# Fitting a minibinder to a Pagevirus HNH homing endonuclease

How do you cover an exposed hydrophobic patch while satisfying the charged and polar groups around it? That is the problem at this site on the HNH homing endonuclease from Pagevirus. One target helix displays Ile34, Leu35 and Ile39 among Glu32, Asn36 and His38, while nearby loops offer open backbone and the positive charges of Lys24, Lys28 and Arg63.

Target sequence: MKKLTFEFNPAPKPNYKRSKPTAKERGKFSSETILNIHIRDNGKCVCCGSGRVEAVPHHVIFRSQGGTGTEDNGVLVCSPCHLWAHGRADGPNGEPFNEGRKWFENYREENLL

Starting minibinder, 63 residues: SEEEYSEEARERAREFERLLERRMEEARQQGEPPFSEAFIRFLRRIERRMPREWAEAERNDDY

The two are predicted to dock like this:
């Protein structure tokens, strides 16, 4: 008798609820990481020095591109500099909109690694 | 769901508060200078903003 392909399992199959973490979940900053980043950056935007920073740090390597939720991938930013990092506004000194992402990548390489 | 995000964000903000209190207590026990009063007030402002800003971050694919 061969019944290899048939399973009679009364328990529910959790197959659609079973998923690997998304890039967003893998890149989440823990509360401890956020606290540590605020302390490291002295409550100021690393780009322009503004104290009007967002509560959640910027992912220098974007979450959608594999950026991790680690201290070396997070920096404090004000909202204008955060927009610049994503290419949605010019930089704080009039820098072109498309240079912000690389500016933060260079910052990370030079200061956090 | 949005309710799940909002509750998770509030829980993470409460965790942030507990971690800050722990860091301050550890500094006192080791005889280290504490954070300045101004910096503590800044961190408290961050904590109060966390539920909303965390929820926004969870909704943004670019964030």
């Amino acid at each position: 008798m061969k019944k290899l392909t048939f399973e009679f399992n009364p328990a529910p199959k959790p197959n659609y609820k079973r998923s690997k973490p998304t890039a967003k979940e893998r890149g989440k900053f823990s509360s401890e990481t956020i606290l540590n980043i605020h302390i490291r950056d002295n409550g100021k935007c690393v780009c322009c020095g503004s104290g009007r920073v967002e509560a959640v740090p910027h992912h220098v390597i974007f979450r959608s591109q594999g950026g991790t939720g680690t201290e070396d991938n997070g920096v404090l930013v004000c909202s204008p500099c955060h927009l610049w990092a994503h290419g949605r506004a010019d930089g704080p000194n009039g820098e072109p909109f498309n240079e912000g992402r690389k500016w933060f990548e260079n910052y990370r390489e030079e200061n956090l690694l | 769901s949005e309710e799940e995000y909002s509750e998770e964000a509030r829980e993470r903000a409460r965790e942030f508060e507990r971690l800050l209190e722990r860091r301050m207590e550890e500094a006192r026990q080791q005889g280290e200078p504490p954070f300045s009063e101004a910096f503590i007030r800044f961190l408290r402002r961050i904590e109060r903003r966390m539920p909303r800003e965390w929820a926004e971050a969870e909704r943004n694919d670019d964030y």

The binder meets the site with two helices, the loop between them and a C-terminal tail. All structures and outcomes here are computed predictions, plausible but untested by experiment. Each mutant is made from the best design so far and compared with it.

## 1. Glu8Asn + Arg23Gln + Phe42Glu + Ile46Leu

Predicted binding is far weaker than for the starting design. Originally, binder Glu8 pairs with target Lys28, Arg23 hydrogen-bonds to target Asn36, and Phe42 and Ile46 lie against target His38. The mutant cannot be placed reliably, so its contacts are unknown. Burying a carboxylate at position 42 could be costly, but any of the mutations may contribute.

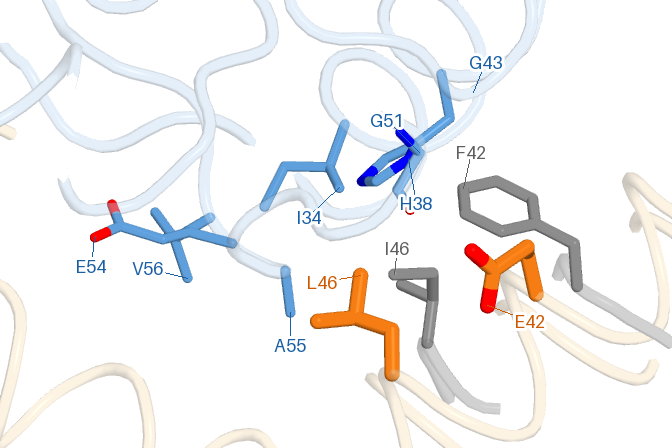
Phe42Glu + Ile46Leu overlaid on the earlier pose near target His38, Gly43 and Ala55, with old side chains gray, new ones orange and target residues blue. Throughout, dashed lines are the polar contacts of just the one model drawn; the text counts only contacts that most of the models share.

## 2. Phe16Arg + Phe35Trp

The modelled interface deteriorates sharply, leaving no trustworthy pose. In the starting design, Phe16 covers target Ile34 and Leu35 from the first helix, and Phe35 reaches target Ile39 from the connecting loop. Arginine probably suits that greasy patch poorly, though the bulkier tryptophan may also be hard to accommodate.

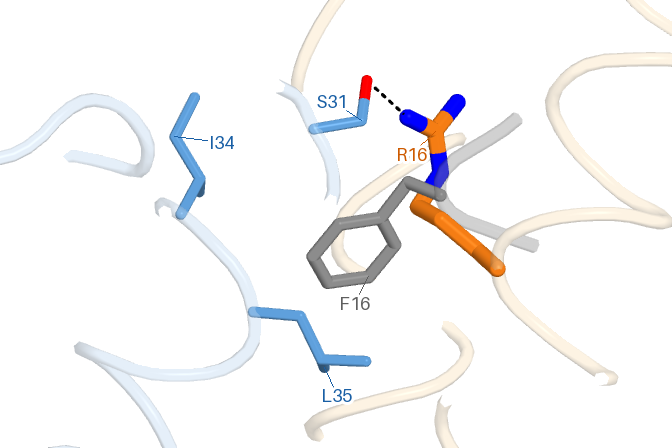
Phe16Arg beside target Ser31, Ile34 and Leu35.

## 3. Met50Phe + Tyr63Ser

This pair makes predicted binding much weaker. Binder Met50, in the second helix, only grazes target Ile34 and Ala55, while the terminal Tyr63 rests on target His82. A rigid ring might crowd the first site and serine might leave the second uncovered, but there is no dependable mutant pose to check this against.

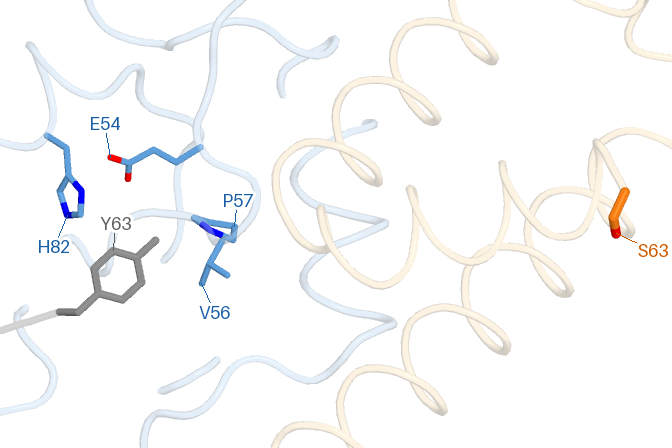
Tyr63Ser overlaid on the earlier pose, near target Val56, Pro57 and His82.

## 4. Glu8Arg + Phe16His + Asp61Asn + Tyr63Ile

Predicted binding is weaker. Binder Arg8 puts a positive charge beside target Lys28, where there was a salt bridge, and His16 keeps target Leu35 but lets go of Ile34. In the tail, neutral Asn61 gives up the salt bridge to target Lys24, and Ile63 no longer sits on target His82. Poorer charge matching and thinner packing probably both play a part.

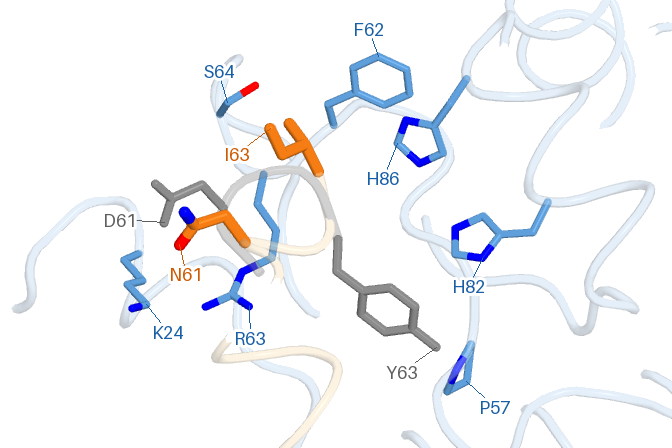
Tyr63Ile + Asp61Asn with target Lys24, Arg63 and His82.

## 5. Leu19Phe + Ile46Phe

Here the modelled interface deteriorates greatly. Binder Leu19 normally fits against target Ser31 and Glu32, and Ile46 against target His38 and Ala55. Aromatic rings may be too bulky for one or both spaces, although the mutant's placement is too uncertain to show it.

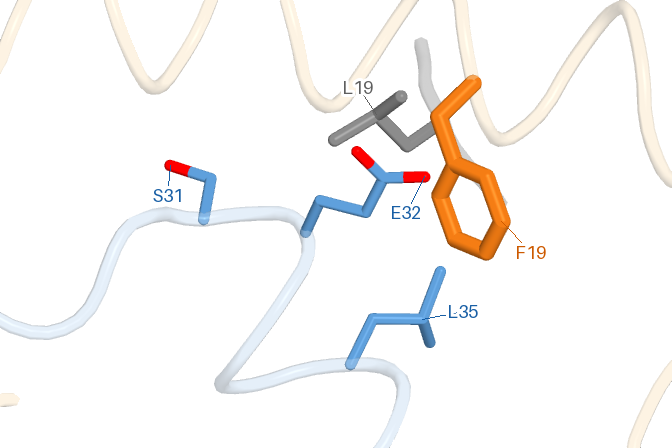
Leu19Phe superimposed on the earlier pose beside target Ser31, Glu32 and Leu35.

## 6. Arg12Asp + Ile46Met

Predicted binding is stronger. Binder Arg12, in the first helix, sits near the like charge of target Lys28, and aspartate turns that repulsion into a salt bridge. The hydrogen bond to the backbone of target Phe29 goes, while the binder's main-chain bond to target Ser31 stays. Binder Glu58 stops pairing with target Lys28.

Flexible Met46 covers target His38 and Ala55 as isoleucine did, and binder Glu53 gains packing on target Glu54 and Val56 and a hydrogen bond to the latter's backbone. The charge reversal is an appealing explanation, but it is not tested alone. Both mutations carry forward in the best design so far.

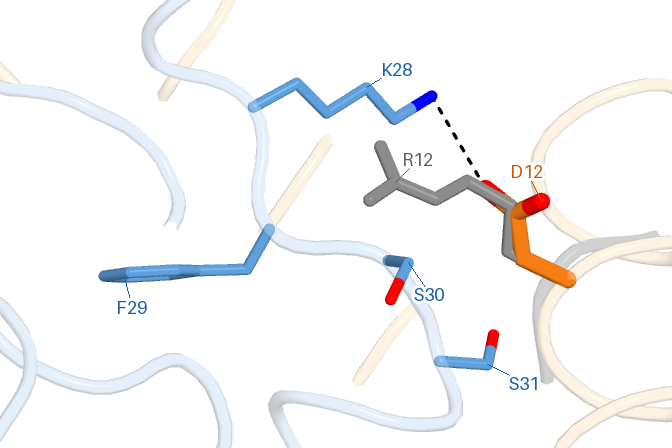
Arg12Asp near target Lys28, Phe29 and Ser31.

## 7. Met46Val + Met50Ser

The result is far weaker predicted binding. The binder shifts, with Val46 meeting target Ser31 instead of His38 and Ala55, and Ser50 losing methionine's contact with target Ile34. Binder Asp12 also parts from target Lys28 and Ser31. The shorter side chains may no longer hold the second helix in position.

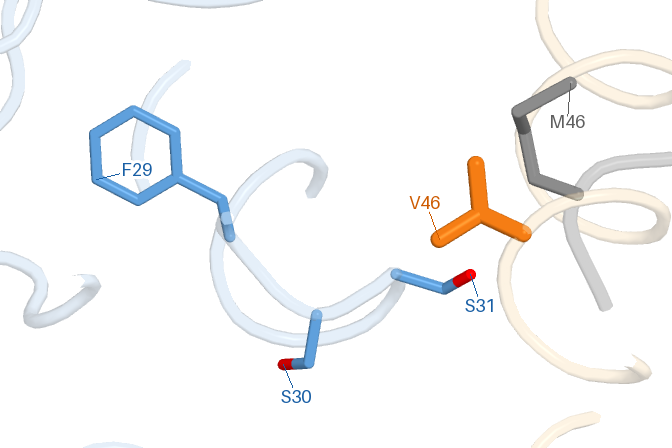
Met46Val near target Phe29, Ser30 and Ser31, with the old binder overlaid on the new pose.

## 8. Phe42Leu + Leu43Ala + Arg49Ala + Tyr63Met

The modelled interface deteriorates severely. Binder Leu42 retains target Gly43 but not His38 or Val53, and Ala43 cannot reach target Leu35 and His38. Ala49 loses the hydrogen bond to the backbone of target Val53, while Met63 leaves target Arg63 and His82 and merely brushes His86. Trimming so much of the contact surface at once is the likely cause.

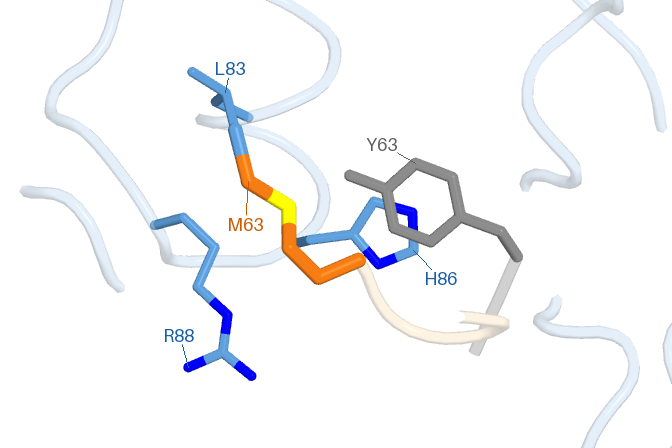
Tyr63Met near target Leu83, His86 and Arg88, with the old binder overlaid on the new pose.

## 9. Asp12Gln + Phe42Tyr + Met46Ile + Glu53Ala

Binding is predicted to be weaker. Binder Tyr42 keeps the ring's packing and adds a hydrogen bond to target His38, and Ile46 retains methionine's partners. However, neutral Gln12 loses the salt bridge to target Lys28, and Ala53 cannot hydrogen-bond to the backbone of target Ala55 and Val56. Together, the losses seem to outweigh the new bond.

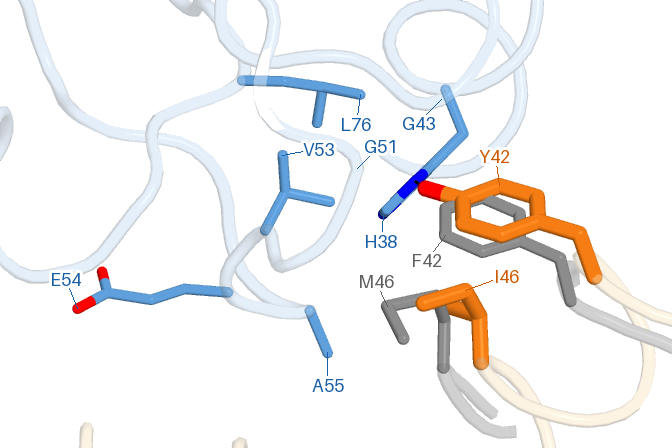
Phe42Tyr + Met46Ile with target His38, Gly43, Val53 and Ala55.

## 10. Phe42His + Trp54Leu + Asp62Leu + Tyr63His

The modelled interface improves. Binder His42 stays against target Gly43 and exchanges packing on His38 and Val53 for a hydrogen bond to His38, a plausible fit for a polar ring at a partly polar site. Leu54 keeps only target Val56, where tryptophan also touched Lys28, Phe29 and Ile34.

In the tail, Leu62 settles on the ring of target His86, which aspartate scarcely reached. His63 leaves target Arg63 and His82 and bonds through its own backbone to target His59, and binder Glu58 regains its salt bridge to target Lys28. The gain cannot be assigned to any single mutation. All four carry forward in the new best design so far.

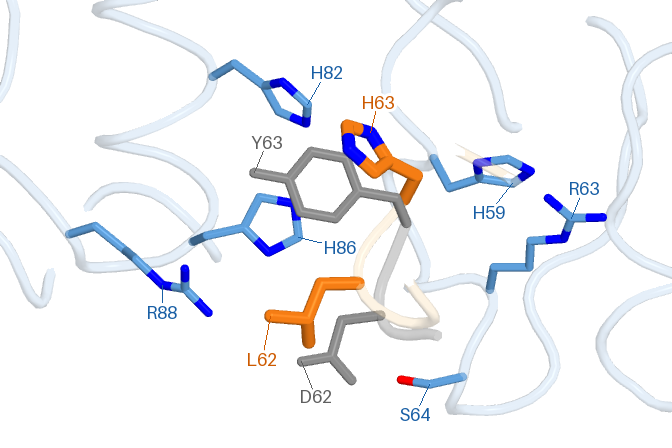
Tyr63His + Asp62Leu among target His59, Arg63, His82 and His86.

## 11. Phe16Leu + Glu53Gln + Glu58Lys + His63Phe

Predicted binding becomes much weaker. Binder Glu58 lies among target Lys24, Lys28 and Arg63, and lysine keeps none of those contacts, presumably because it is repelled. Leu16 slips from target Ile34 toward Ser31, Gln53 loses target Val56, and Phe63 trades the bond to target His59 for packing on Lys24. The charge reversal is thus one suspect among several.

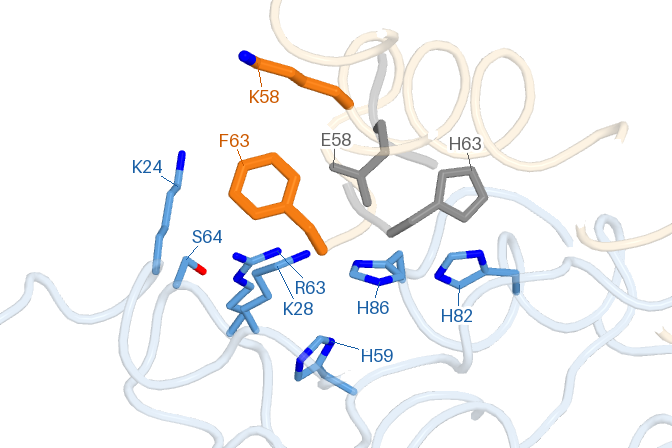
His63Phe + Glu58Lys with target Lys24, Lys28, His59 and Arg63.

## 12. Arg23Ala + Glu53Ala

With these alanines, the modelled interface deteriorates. Binder Arg23 uses its long chain to lie on target Leu35 and its charged tip to engage target Glu32 and Asn36, and alanine does neither. Ala53 only skims target Ala55 and Val56, and binder Glu58 loses its salt bridges. This mutant alone cannot tell us which truncation matters more.

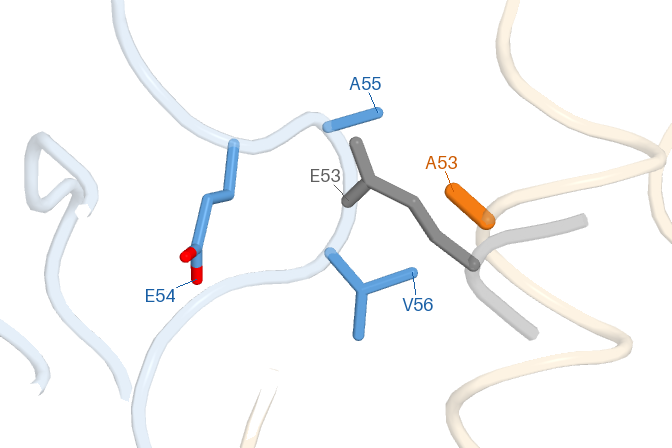
Glu53Ala beside target Glu54, Ala55 and Val56.

## 13. Ala13Gly + Phe39Met

Weaker binding is predicted. Binder Phe39, in the second helix, spans target His38, Ile39 and Asn42, whereas methionine holds only Asn42. Binder Glu53 also loosens from the target loop. Position 13 makes no lasting contact with either residue in place, but glycine could destabilize the first helix, adding to the cost of the missing ring.

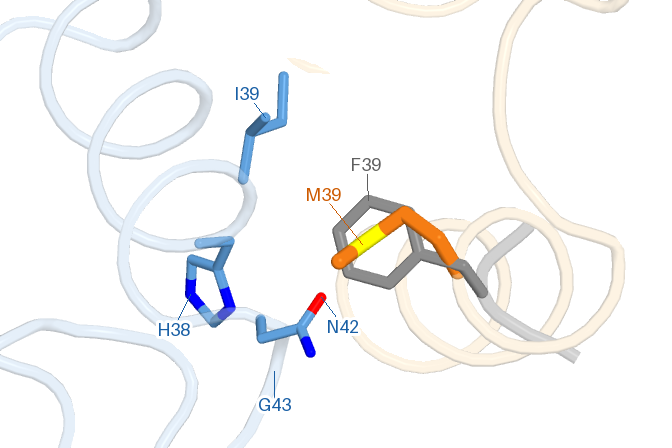
Phe39Met against target His38, Ile39 and Asn42.

## 14. Phe16Thr + Leu19Met + Glu53Asp + Leu62Ile

The modelled interface deteriorates markedly, and the binder moves. Thr16 still meets target Ile34 and Leu35, but Met19 slides from target Ser31 toward Leu35, and Ile62 switches from target His86 to Arg88. The shorter Asp53 abandons the target's Glu54 to Val56 stretch and just brushes Leu83. Altered size and reach may drive the shift, though cause and consequence are hard to separate.

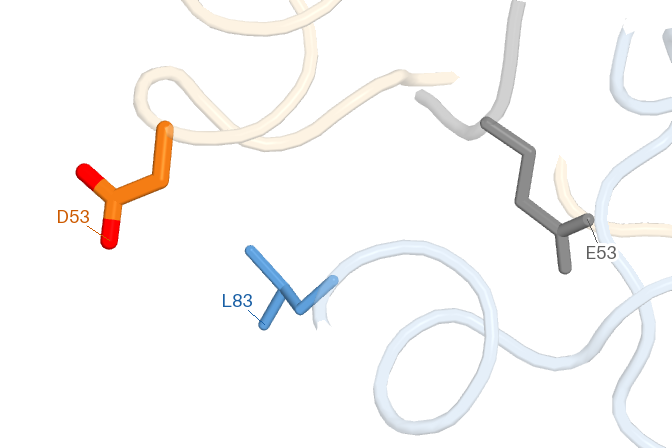
Glu53Asp near target Leu83, with the old binder superimposed on the new pose.

## 15. Arg23Phe + Arg59Trp

Predicted binding is weaker for this pair. Binder Phe23 keeps none of arginine's contacts with target Glu32, Leu35 and Asn36, and position 59 has no steady partner before or after. An apolar ring cannot supply the salt bridge or hydrogen bond, so position 23 is the likelier source of the loss.

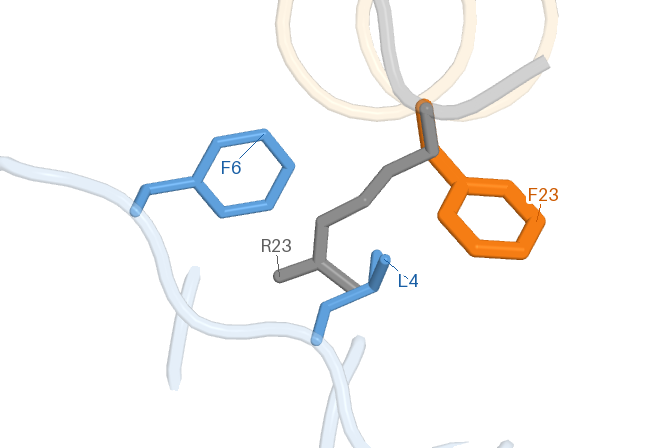
Arg23Phe with target Leu4 and Phe6, the old binder overlaid on the new pose.

## 16. Leu20Ala + Glu53Ala

Predicted binding is essentially unchanged, and the mutations are not kept. Binder position 20 grazes target Leu35 either way. Ala53 again loses the hydrogen bonds to the target backbone, and binder Glu58 its salt bridges, while Met50 gains packing on target Ile34 and Ala55. Those polar contacts are evidently less essential than they look. Mutant 12 shares Glu53Ala and similar rearrangements, which points to Arg23Ala as the main liability there.

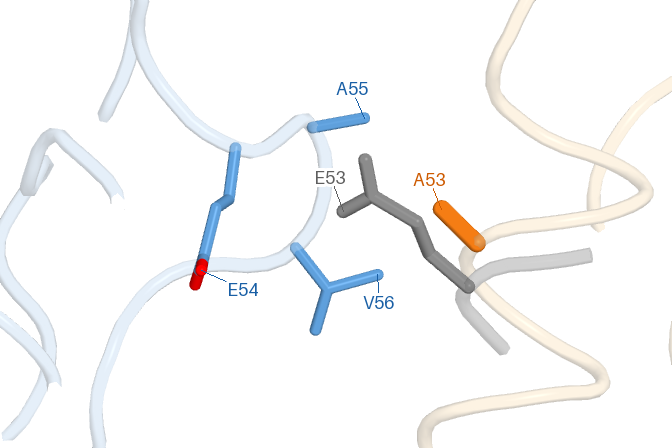
Glu53Ala facing target Glu54, Ala55 and Val56.

## 17. Leu19Ile + Phe35Asn

The modelled interface deteriorates. Binder Ile19 keeps target Ser31 and Glu32 and adds Leu35, but the small, polar Asn35 loses phenylalanine's hold on target Ile39. Uncovering that hydrophobic side chain is a reasonable explanation, although branching at position 19 could also disturb the fit.

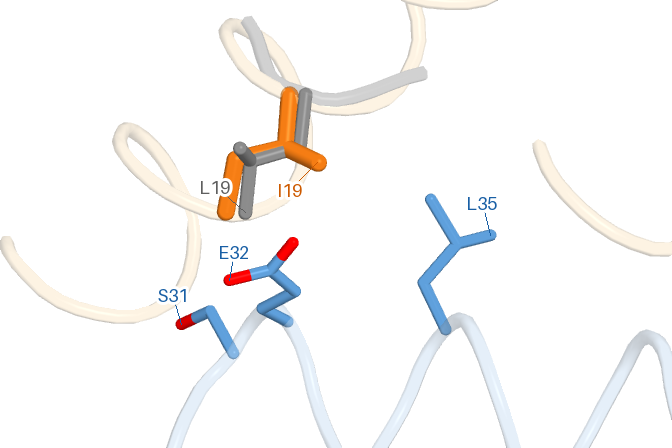
Leu19Ile beside target Ser31, Glu32 and Leu35.

## 18. Glu17Ala + Gln29Ala

Predicted binding stays about the same. Neither of these first-helix positions engages the target steadily, before or after mutation, which probably explains the tolerance. Binder Phe39 loses its contact with target His38 at no apparent cost. The best design so far is retained.

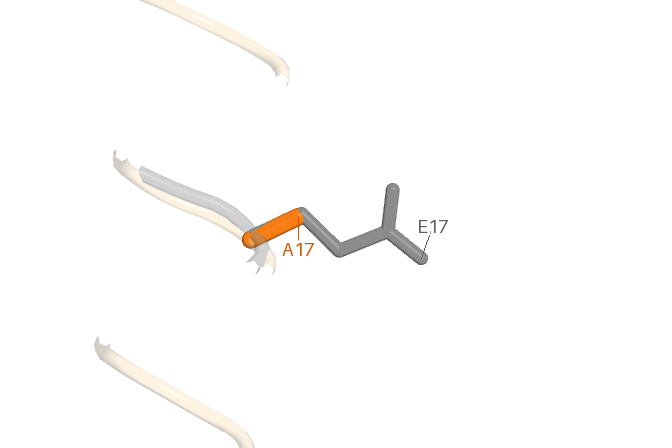
Glu17Ala, with no target residue near enough to be drawn.

## 19. Leu43Arg + Arg49Gln + Glu53Gln + Glu58Arg

This combination gives far weaker predicted binding. Binder Arg43 loses leucine's packing on target Leu35 and His38, and Arg58 brings a like charge to target Lys28 in place of a salt bridge. Gln49 remains peripheral, and Gln53 keeps the bond to the backbone of target Ala55 but not Val56. The arginines look most at fault, one facing a hydrophobic patch and the other a positive one.

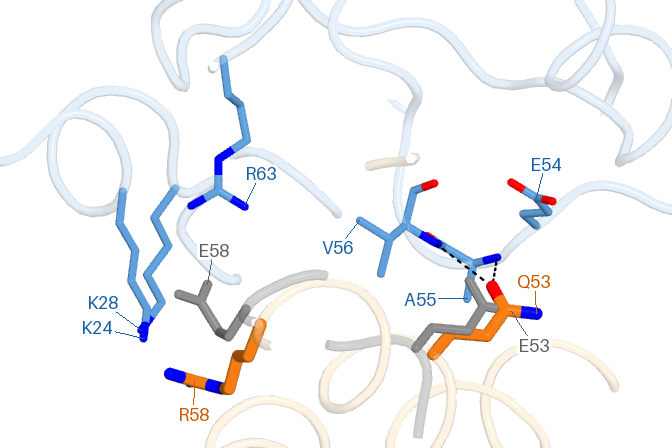
Glu53Gln + Glu58Arg with target Lys24, Lys28, Ala55, Val56 and Arg63.

## The final design and what this target wants

The overall best is mutant 10, which carries Arg12Asp + Phe42His + Ile46Met + Trp54Leu + Asp62Leu + Tyr63His. Its modelled interface is confident, and its predicted binding is far stronger than that of the starting design.

Final sequence: SEEEYSEEAREDAREFERLLERRMEEARQQGEPPFSEAFIRHLRRMERRMPRELAEAERNDLH

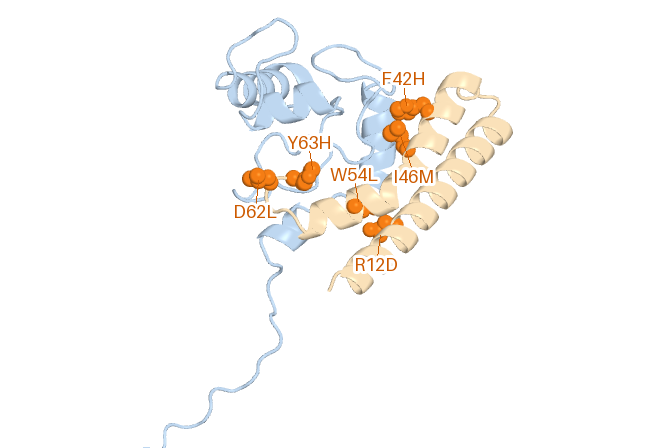
The final complex, with the target pale blue, the binder pale orange and side chains that differ from the start as orange spheres.

The predictions favor a hydrophobic core over target Ile34, Leu35, His38 and Ile39, supplied by binder Phe16, Phe35, Phe39, Leu43 and Met46, with Leu19 alongside. Around it they favor complementary charges: acidic side chains at binder positions 8, 12 and 58 toward target Lys28, and Arg23 toward target Glu32 and Asn36. A hydrogen-bonding ring at binder position 42, leucines at 54 and 62, and histidine at 63 are favored as a set. Binder Glu53 fits the target's exposed backbone well, although alanine is tolerated there in one combination.

Because the mutations come in groups, the role of each position remains an inference. The pattern argues against positive charge near target Lys28, charged or small polar residues in the core, enlarging binder positions 19 and 46 together, and shortening several packing side chains of the second helix at once.